Interviewer: How does the starting design, a 90-residue minibinder, sit on its target, a bacterial DUF4303 domain-containing protein?

The target sequence: MKMDGLRMEFADFEQKLKENLAELVGQVLQAEAHVTYIGFVTTDDFYGAFVTYNQVGEENIWEHFEWKKGLSPDFLYQPLVDVVEKNEKINFMEPSKEKWQFAETLIEVFREQLQQLPDAIFTRPGYDRNELIFFMTVSDGDYMDEMMIESVERFNSKKAISRCLGTGWKNFKTREQLPSCLFFCLF

The starting binder: GSEEKLQEILDKTLELFQGSDPKSEEDLQKVMDFFEKEAKKLLEEHPELLDSLSERIKELRKKMRKKGGSPEFAYFIFFLFRFVQKFRRR

Folding the sequences together gives this model.
């Protein structure tokens, strides 16, 4: 019920994604010969987002902040800022249930639009969607690792996760801790 | 003290950004080269200032929102946060 209200406030942002996301992803896939990871990175207070993607040799998703390539599309700035400003009752400067609910809603909006991407944007440049990983996180801030884990799991097929992340994903679990969703605190 | 030096570095970085062509990748790179060099020197001696740097970047963003933000300024801010993340993960 309350989630329905927050979700509806994303309607304009969702429409901008629907109109622009396919072209954006297509740009990335045409710009680099061997992309594996495409990330949507925002700030701790969700005040706009940009896109980062890897080149050959940049193969660790957890080091995305080192990657050379990125885009700053206008449609990820003002429409997202508008949602944040409609929700200024949420204190984005501190972790909270409401801040996490905002992050989860943003992930769900992206999940829905990523799911609707036409196959042609992948097959034309010769990609197999099962060999690509989309993710979402914050550049520095609360829920950085939780957003990464949840977005990877919700954006991508199990086949893509197995092929691209494989034992690297489980290496978080086996190296330091058992549950993967709790493991950002352990590094 | 060192908190004052941190703020001075950030103020100078913003001044350089504001004097640059916001659509020039070369200008933005020069601004970021200055920031990363100066911030790295200070943070290597005073690693405890990293959280303070993060908070100061957040305040800068908030202040500039009131003056009317721009995508170019948001992109500049993302690079500042990327530096914080790089340094934290070292």
């Amino acid at each position: 019920m309350k989630m329905d209200g927050l979700r509806m406030e994303f309607a304009d942002f969702e429409q901008k994604l629907k109109e622009n996301l396919a072209e954006l992803v297509g740009q990335v896939l045409q710009a680099e010969a061997h992309v594996t990871y495409i990330g949507f990175v925002t700030t701790d207070d969700f005040y706009g987002a940009f896109v980062t993607y890897n080149q050959v040799g940049e193969e660790n998703i957890w080091e995305h902040f080192e990657w050379k390539k990125g885009l700053s599309p206008d449609f990820l700035y003002q429409p997202l800022v508008d949602v944040v400003e409609k929700n200024e009752k949420i204190n984005f400067m501190e972790p909270s249930k409401e801040k996490w609910q905002f992050a989860e809603t943003l992930i769900e909006v992206f999940r829905e639009q990523l799911q609707q991407l036409p196959d042609a944007i992948f097959t034309r440049p010769g990609y197999d969607r099962n060999e690509l990983i989309f993710f979402m996180t914050v550049s520095d801030g609360d829920y950085m690792d939780e957003m990464m884990i949840e977005s990877v799991e919700r954006f991508n097929s199990k086949k893509a996760i197995s092929r691209c992340l494989g034992t690297g994903w489980k290496n978080f679990k086996t190296r330091e801790q058992l549950p993967s969703c709790l493991f950002f605190c352990l590094f | 003290g060192s908190e004052e030096k941190l703020q001075e570095i950030l103020d100078k970085t913003l001044e350089l950004f504001q004097g640059s062509d916001p659509k020039s990748e070369e200008d933005l790179q020069k601004v970021m080269d200055f920031f990363e060099k100066e911030a790295k020197k200070l943070l290597e001696e005073h690693p405890e200032l990293l959280d303070s740097l993060s908070e100061r970047i957040k305040e800068l963003r908030k202040k500039m929102r009131k003056k009317g933000g721009s995508p170019e300024f948001a992109y500049f801010i993302f690079f500042l946060f990327r530096f914080v993340q790089k340094f934290r993960r070292r």

Designer: All structures and binding effects here are computed, with no experimental measurements behind them. The binder's fourth helix lies across the target's Tyr77, Phe50 and Phe65. Its third helix offers Lys58, Arg61 and Arg65 to an acidic target loop containing Asp44 and Asp45, while binder Ser54 and Arg88 engage target Asp140.

Interviewer: What does R82L do in the fourth helix?

Designer: It is predicted to weaken binding. Binder Arg82 hydrogen-bonds to the backbone of target His64 and Phe65. Leucine still touches Phe65 and reaches target Ser139, but its side chain cannot make those bonds, which probably explains the loss.

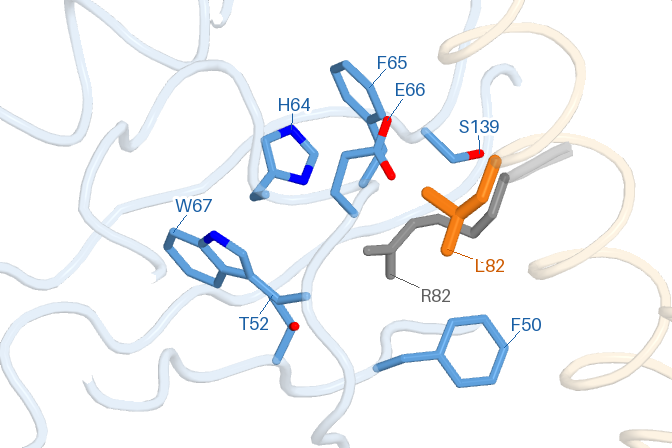
R82L near target His64, Phe65 and Ser139, with the old side chain gray, the new one orange and target residues blue. Here and below, any dashes link polar atoms that lie close in one sampled model; the text goes by what most predictions agree on, which may be fewer bonds.

Interviewer: And S70V, in the loop before that helix?

Designer: That variant ranks lower. Binder Ser70 only grazes target Tyr77. With valine, the binder cannot be placed reliably, so the structural cause is uncertain.

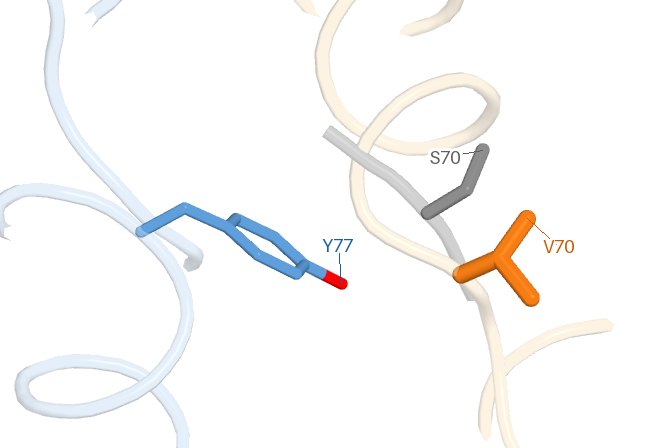
S70V beside target Tyr77.

Interviewer: What happens with F81G, in the fourth helix?

Designer: Predicted binding is stronger, and this becomes the working design. Binder Phe81 rests on target Thr43, whereas glycine just brushes target Ser139 and Asp140. Binder Val84 also gains contact with Asp140. Removing the bulky ring may let the helix settle more comfortably.

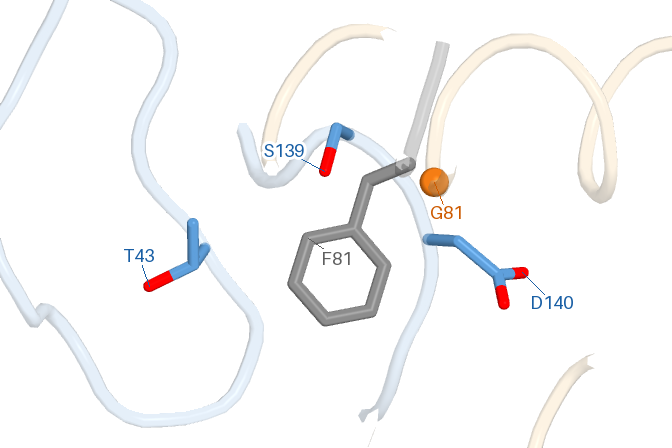
F81G with target Thr43, Ser139 and Asp140.

Interviewer: How about P71V, near the start of that helix?

Designer: The modelled interaction gets stronger, so the mutation joins F81G in the working design. Valine keeps proline's contact with target Tyr77 and adds target Ser72. Its branched side chain may fit this patch better.

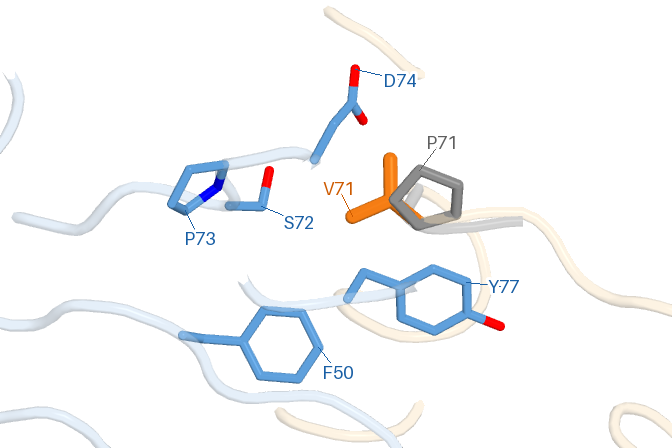
P71V with target Ser72 and Tyr77.

Interviewer: And V71S at the same spot?

Designer: It is a poorer predicted binder, so valine stays. Serine still meets target Tyr77 and hydrogen-bonds to target Asp74, but loses the Ser72 contact. Nonpolar bulk seems more useful here than a bond that competes with water.

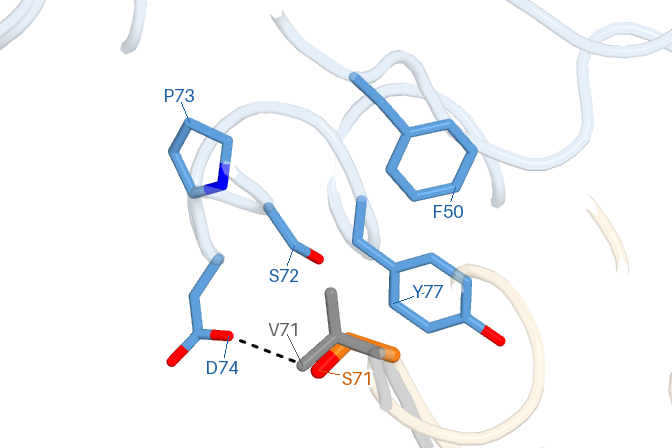
V71S with target Ser72, Asp74 and Tyr77.

Interviewer: What about R90Q, at the binder's tail?

Designer: Predicted binding is about the same, and the mutation is not kept. Binder Arg90 forms a salt bridge with target Glu66, while glutamine finds no lasting partner. That bridge apparently adds little, perhaps because chain ends are mobile.

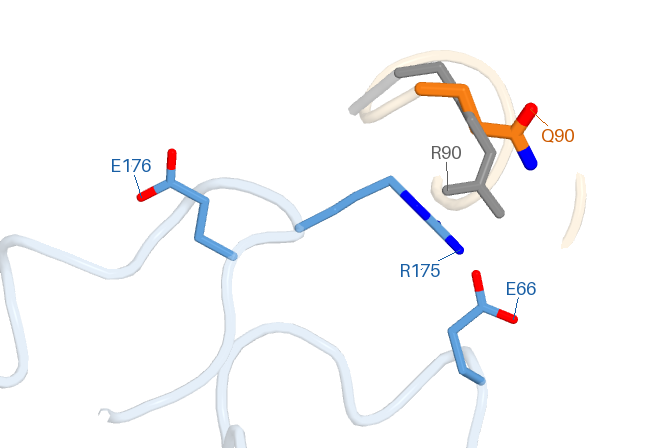
R90Q near target Glu66.

Interviewer: How does Y75I fare in the fourth helix?

Designer: It ranks lower. Binder Tyr75 lies against target Phe50 and Ser72 and hydrogen-bonds to the backbone of target Leu71. Isoleucine keeps both packing partners but loses the bond. Other contacts change too, including binder Met64 leaving target Tyr47, so the cost may be spread out.

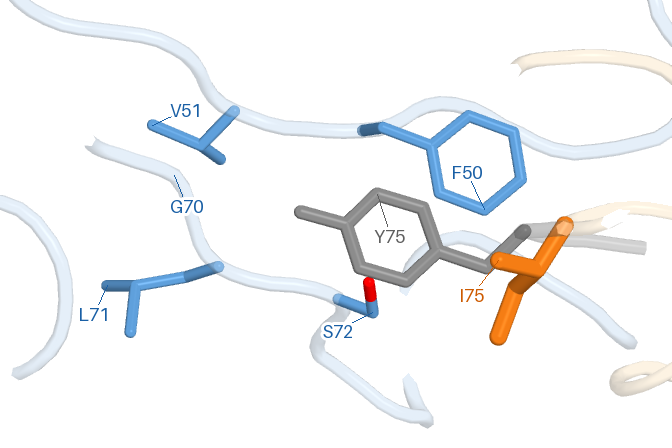
Y75I with target Phe50, Leu71 and Ser72.

Interviewer: And Y75F?

Designer: Predicted binding is far weaker. Phenylalanine touches target Phe50, Leu71 and Ser72 but lacks the hydroxyl for the backbone bond. That suggests the hydroxyl matters, though the contacts don't explain why this costs more than isoleucine, which also lacks it.

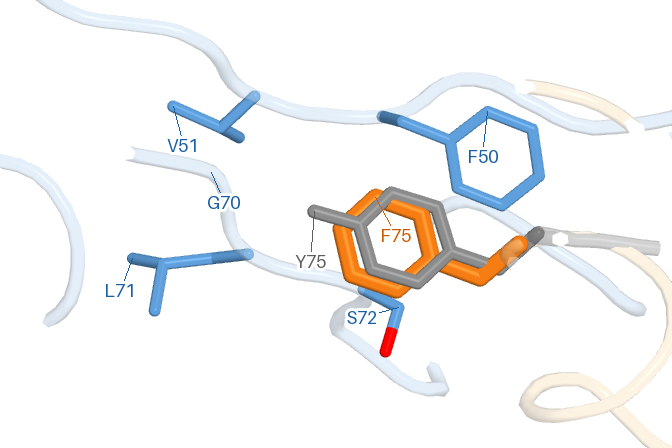
Y75F with target Phe50, Leu71 and Ser72.

Interviewer: What does F78Y do, a turn further along?

Designer: It gives a better predicted binder and is carried forward with F81G and P71V. Both rings sit against target Val41, Phe50 and Ser139, so no new partner explains the gain directly. Adjustments elsewhere may help: binder Arg61 trades packing against target Thr43 for a salt bridge with Asp44, binder Ala74 reaches Phe50, and the backbone of binder Ser70 hydrogen-bonds to target Tyr77.

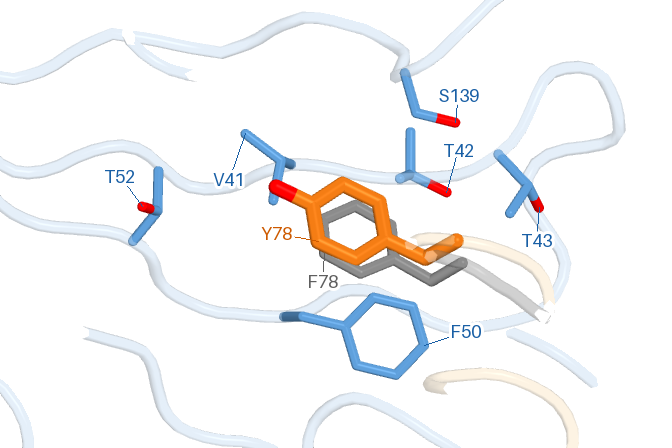
F78Y with target Val41, Phe50 and Ser139.

Interviewer: And K86H, toward the end of that helix?

Designer: The modelled interaction gets weaker. Histidine keeps lysine's contacts with target Phe65 and Glu66, even adding a hydrogen bond to Glu66. Histidine is mostly neutral, however, so losing positive charge beside that glutamate may outweigh the bond.

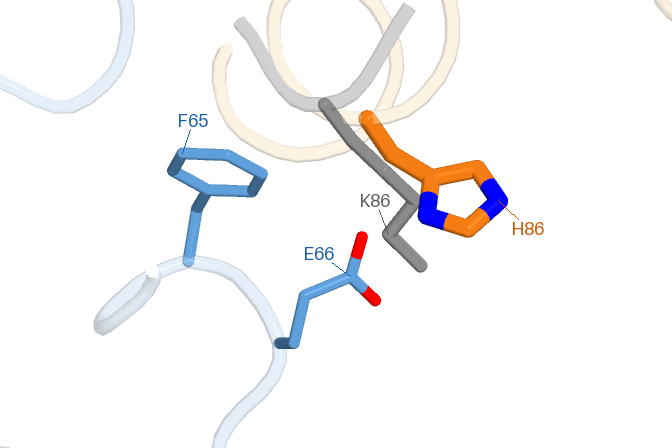
K86H with target Phe65 and Glu66.

Interviewer: What comes of Y75L?

Designer: It is predicted to weaken binding. Leucine retains target Phe50, but both it and binder Val71 lose target Ser72. In this working design Tyr75 no longer shows its bond to Leu71, so tyrosine's shape and reach probably count as well.

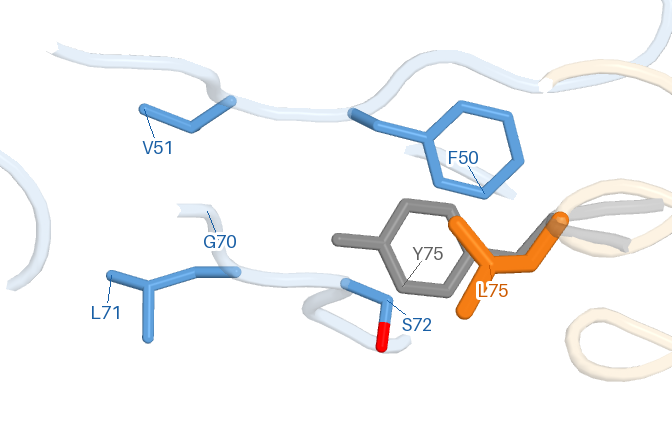
Y75L with target Phe50 and Ser72.

Interviewer: What about Y78A?

Designer: That variant ranks far lower. Alanine touches target Phe50 but cannot reach Val41 or Ser139 as tyrosine does, and binder Ala74 and Tyr75 also lose contacts. Binder Arg82 picks up Phe50 and Ser139, apparently without making up for the missing ring.

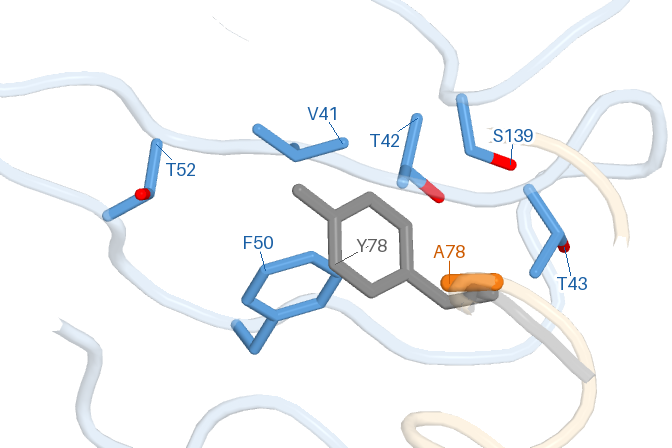
Y78A with target Val41, Phe50 and Ser139.

Interviewer: And R82P?

Designer: It is a much poorer predicted binder. Proline touches target Phe65 and Ser139, but loses arginine's backbone bonds, now to target Phe65 and Trp67. The binder shifts, breaking the links from its Ser54 to target Asp140 and its Arg61 to target Asp45. Proline may also distort the helix, which would explain a heavier penalty than leucine's.

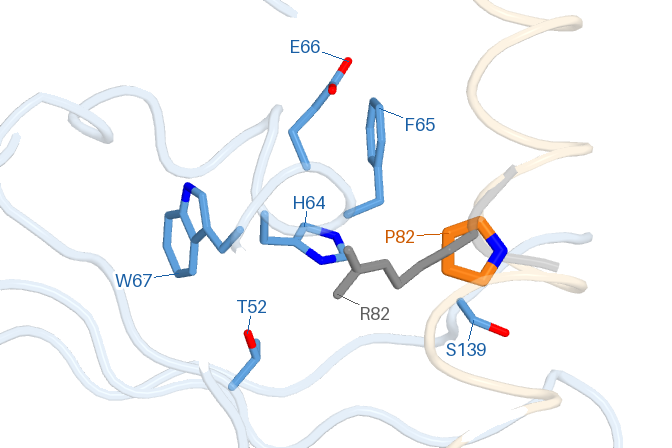
R82P with target Phe65, Trp67 and Ser139.

Interviewer: What happens with V71P, restoring the original residue?

Designer: The ranking hardly moves, and valine stays. Proline keeps target Tyr77 and loses Ser72, while binder Met64 leaves target Tyr47. Valine's earlier advantage does not reappear with binder Tyr78 present, so it may depend on the surrounding sequence.

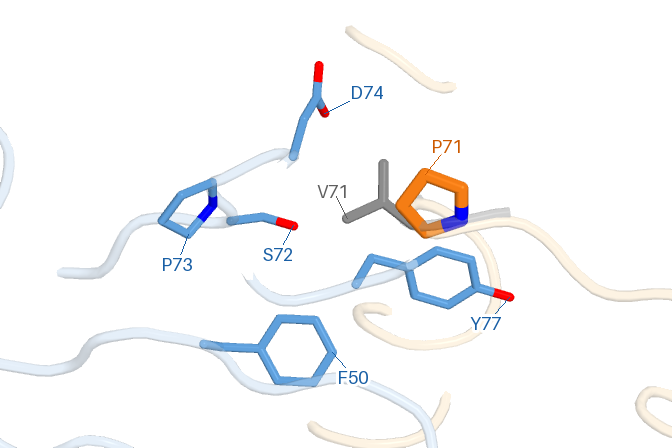
V71P with target Ser72 and Tyr77.

Interviewer: How does R65K do in the third helix?

Designer: The modelled interaction is essentially unchanged, so arginine remains. Either side chain forms a salt bridge with target Asp45 and leans on target Tyr47. A long, positively charged residue seems sufficient.

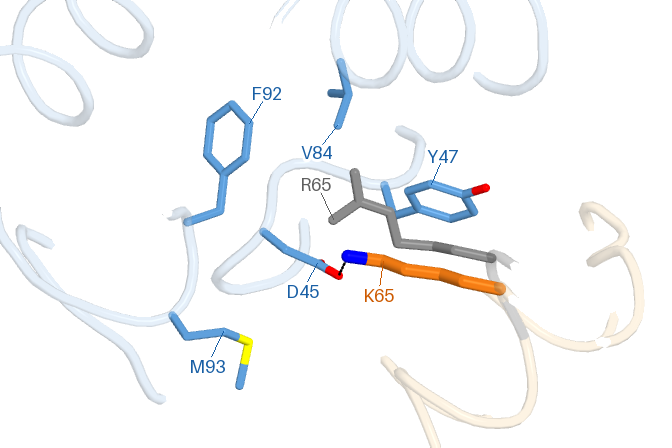
R65K with target Asp45 and Tyr47.

Interviewer: And E25R, in the second helix?

Designer: It ranks about level and is not adopted. Binder Glu25 scarcely reaches target Gly70, whereas arginine hydrogen-bonds to the backbone of target Lys68 and Gly70. Such peripheral bonds may barely repay the cost of immobilizing a flexible side chain.

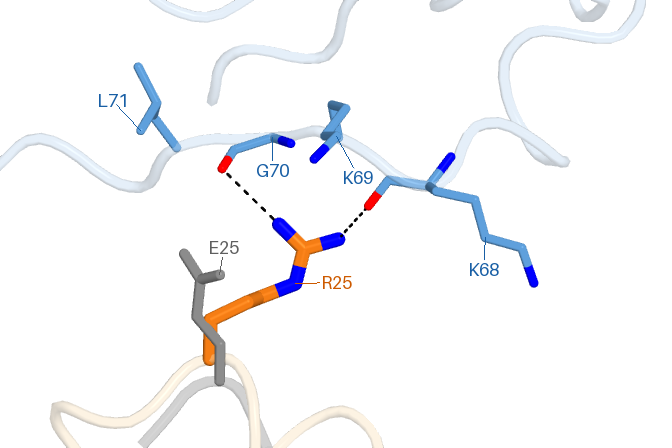
E25R with target Lys68 and Gly70.

Interviewer: What does K62I do in the third helix?

Designer: Predicted binding holds roughly steady, and lysine stays. Both residues touch target Met93, suggesting that either hydrocarbon surface serves. Nearby, binder Lys58 replaces Arg61 in pairing with target Asp44, and binder Met64 loses target Tyr47.

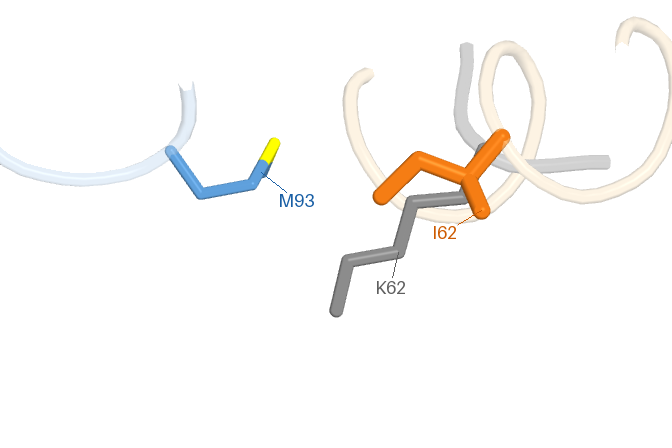
K62I beside target Met93.

Interviewer: Which design comes out best overall?

Designer: The one carrying P71V, F78Y and F81G, which ranks far higher than the start and has a confidently predicted interface.

Its sequence: GSEEKLQEILDKTLELFQGSDPKSEEDLQKVMDFFEKEAKKLLEEHPELLDSLSERIKELRKKMRKKGGSVEFAYFIYFLGRFVQKFRRR

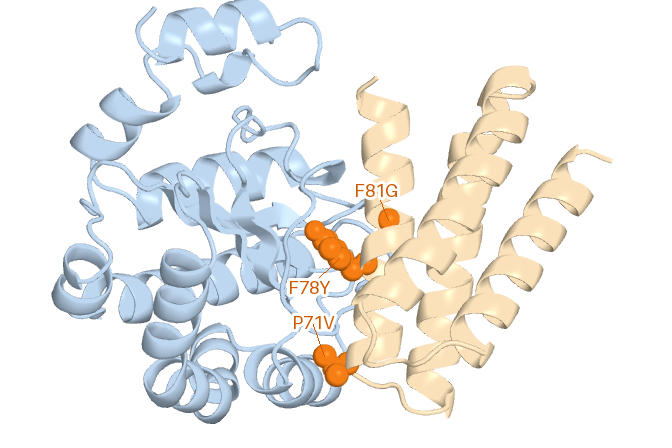
The final complex, with the target pale blue, the binder pale orange and the mutations P71V, F78Y and F81G marked by orange spheres.

Interviewer: So what does this target want from a binder?

Designer: The predictions favor a helix with two tyrosines against target Phe50. Binder position 78 needs a large ring that also reaches target Val41 and Ser139, while at 75 tyrosine outranks phenylalanine, isoleucine and leucine. Along that helix, they favor glycine over phenylalanine at 81, valine or proline at 71, arginine at 82 to bond with the target backbone around Phe65, and lysine over histidine at 86.

The models also keep positive binder residues at 61 and 65 facing target Asp44 and Asp45, with lysine or arginine serving at 65. Binder Arg88 and Arg89 pair with target Asp140 and Asp145, though no variant tests them.

The predictions argue against alanine at binder position 78, leucine or especially proline at 82, serine at 71 and, less certainly, valine at 70. An extra hydrogen bond alone is a poor guide, since those added at 25, 71 and 86 bring no predicted gain.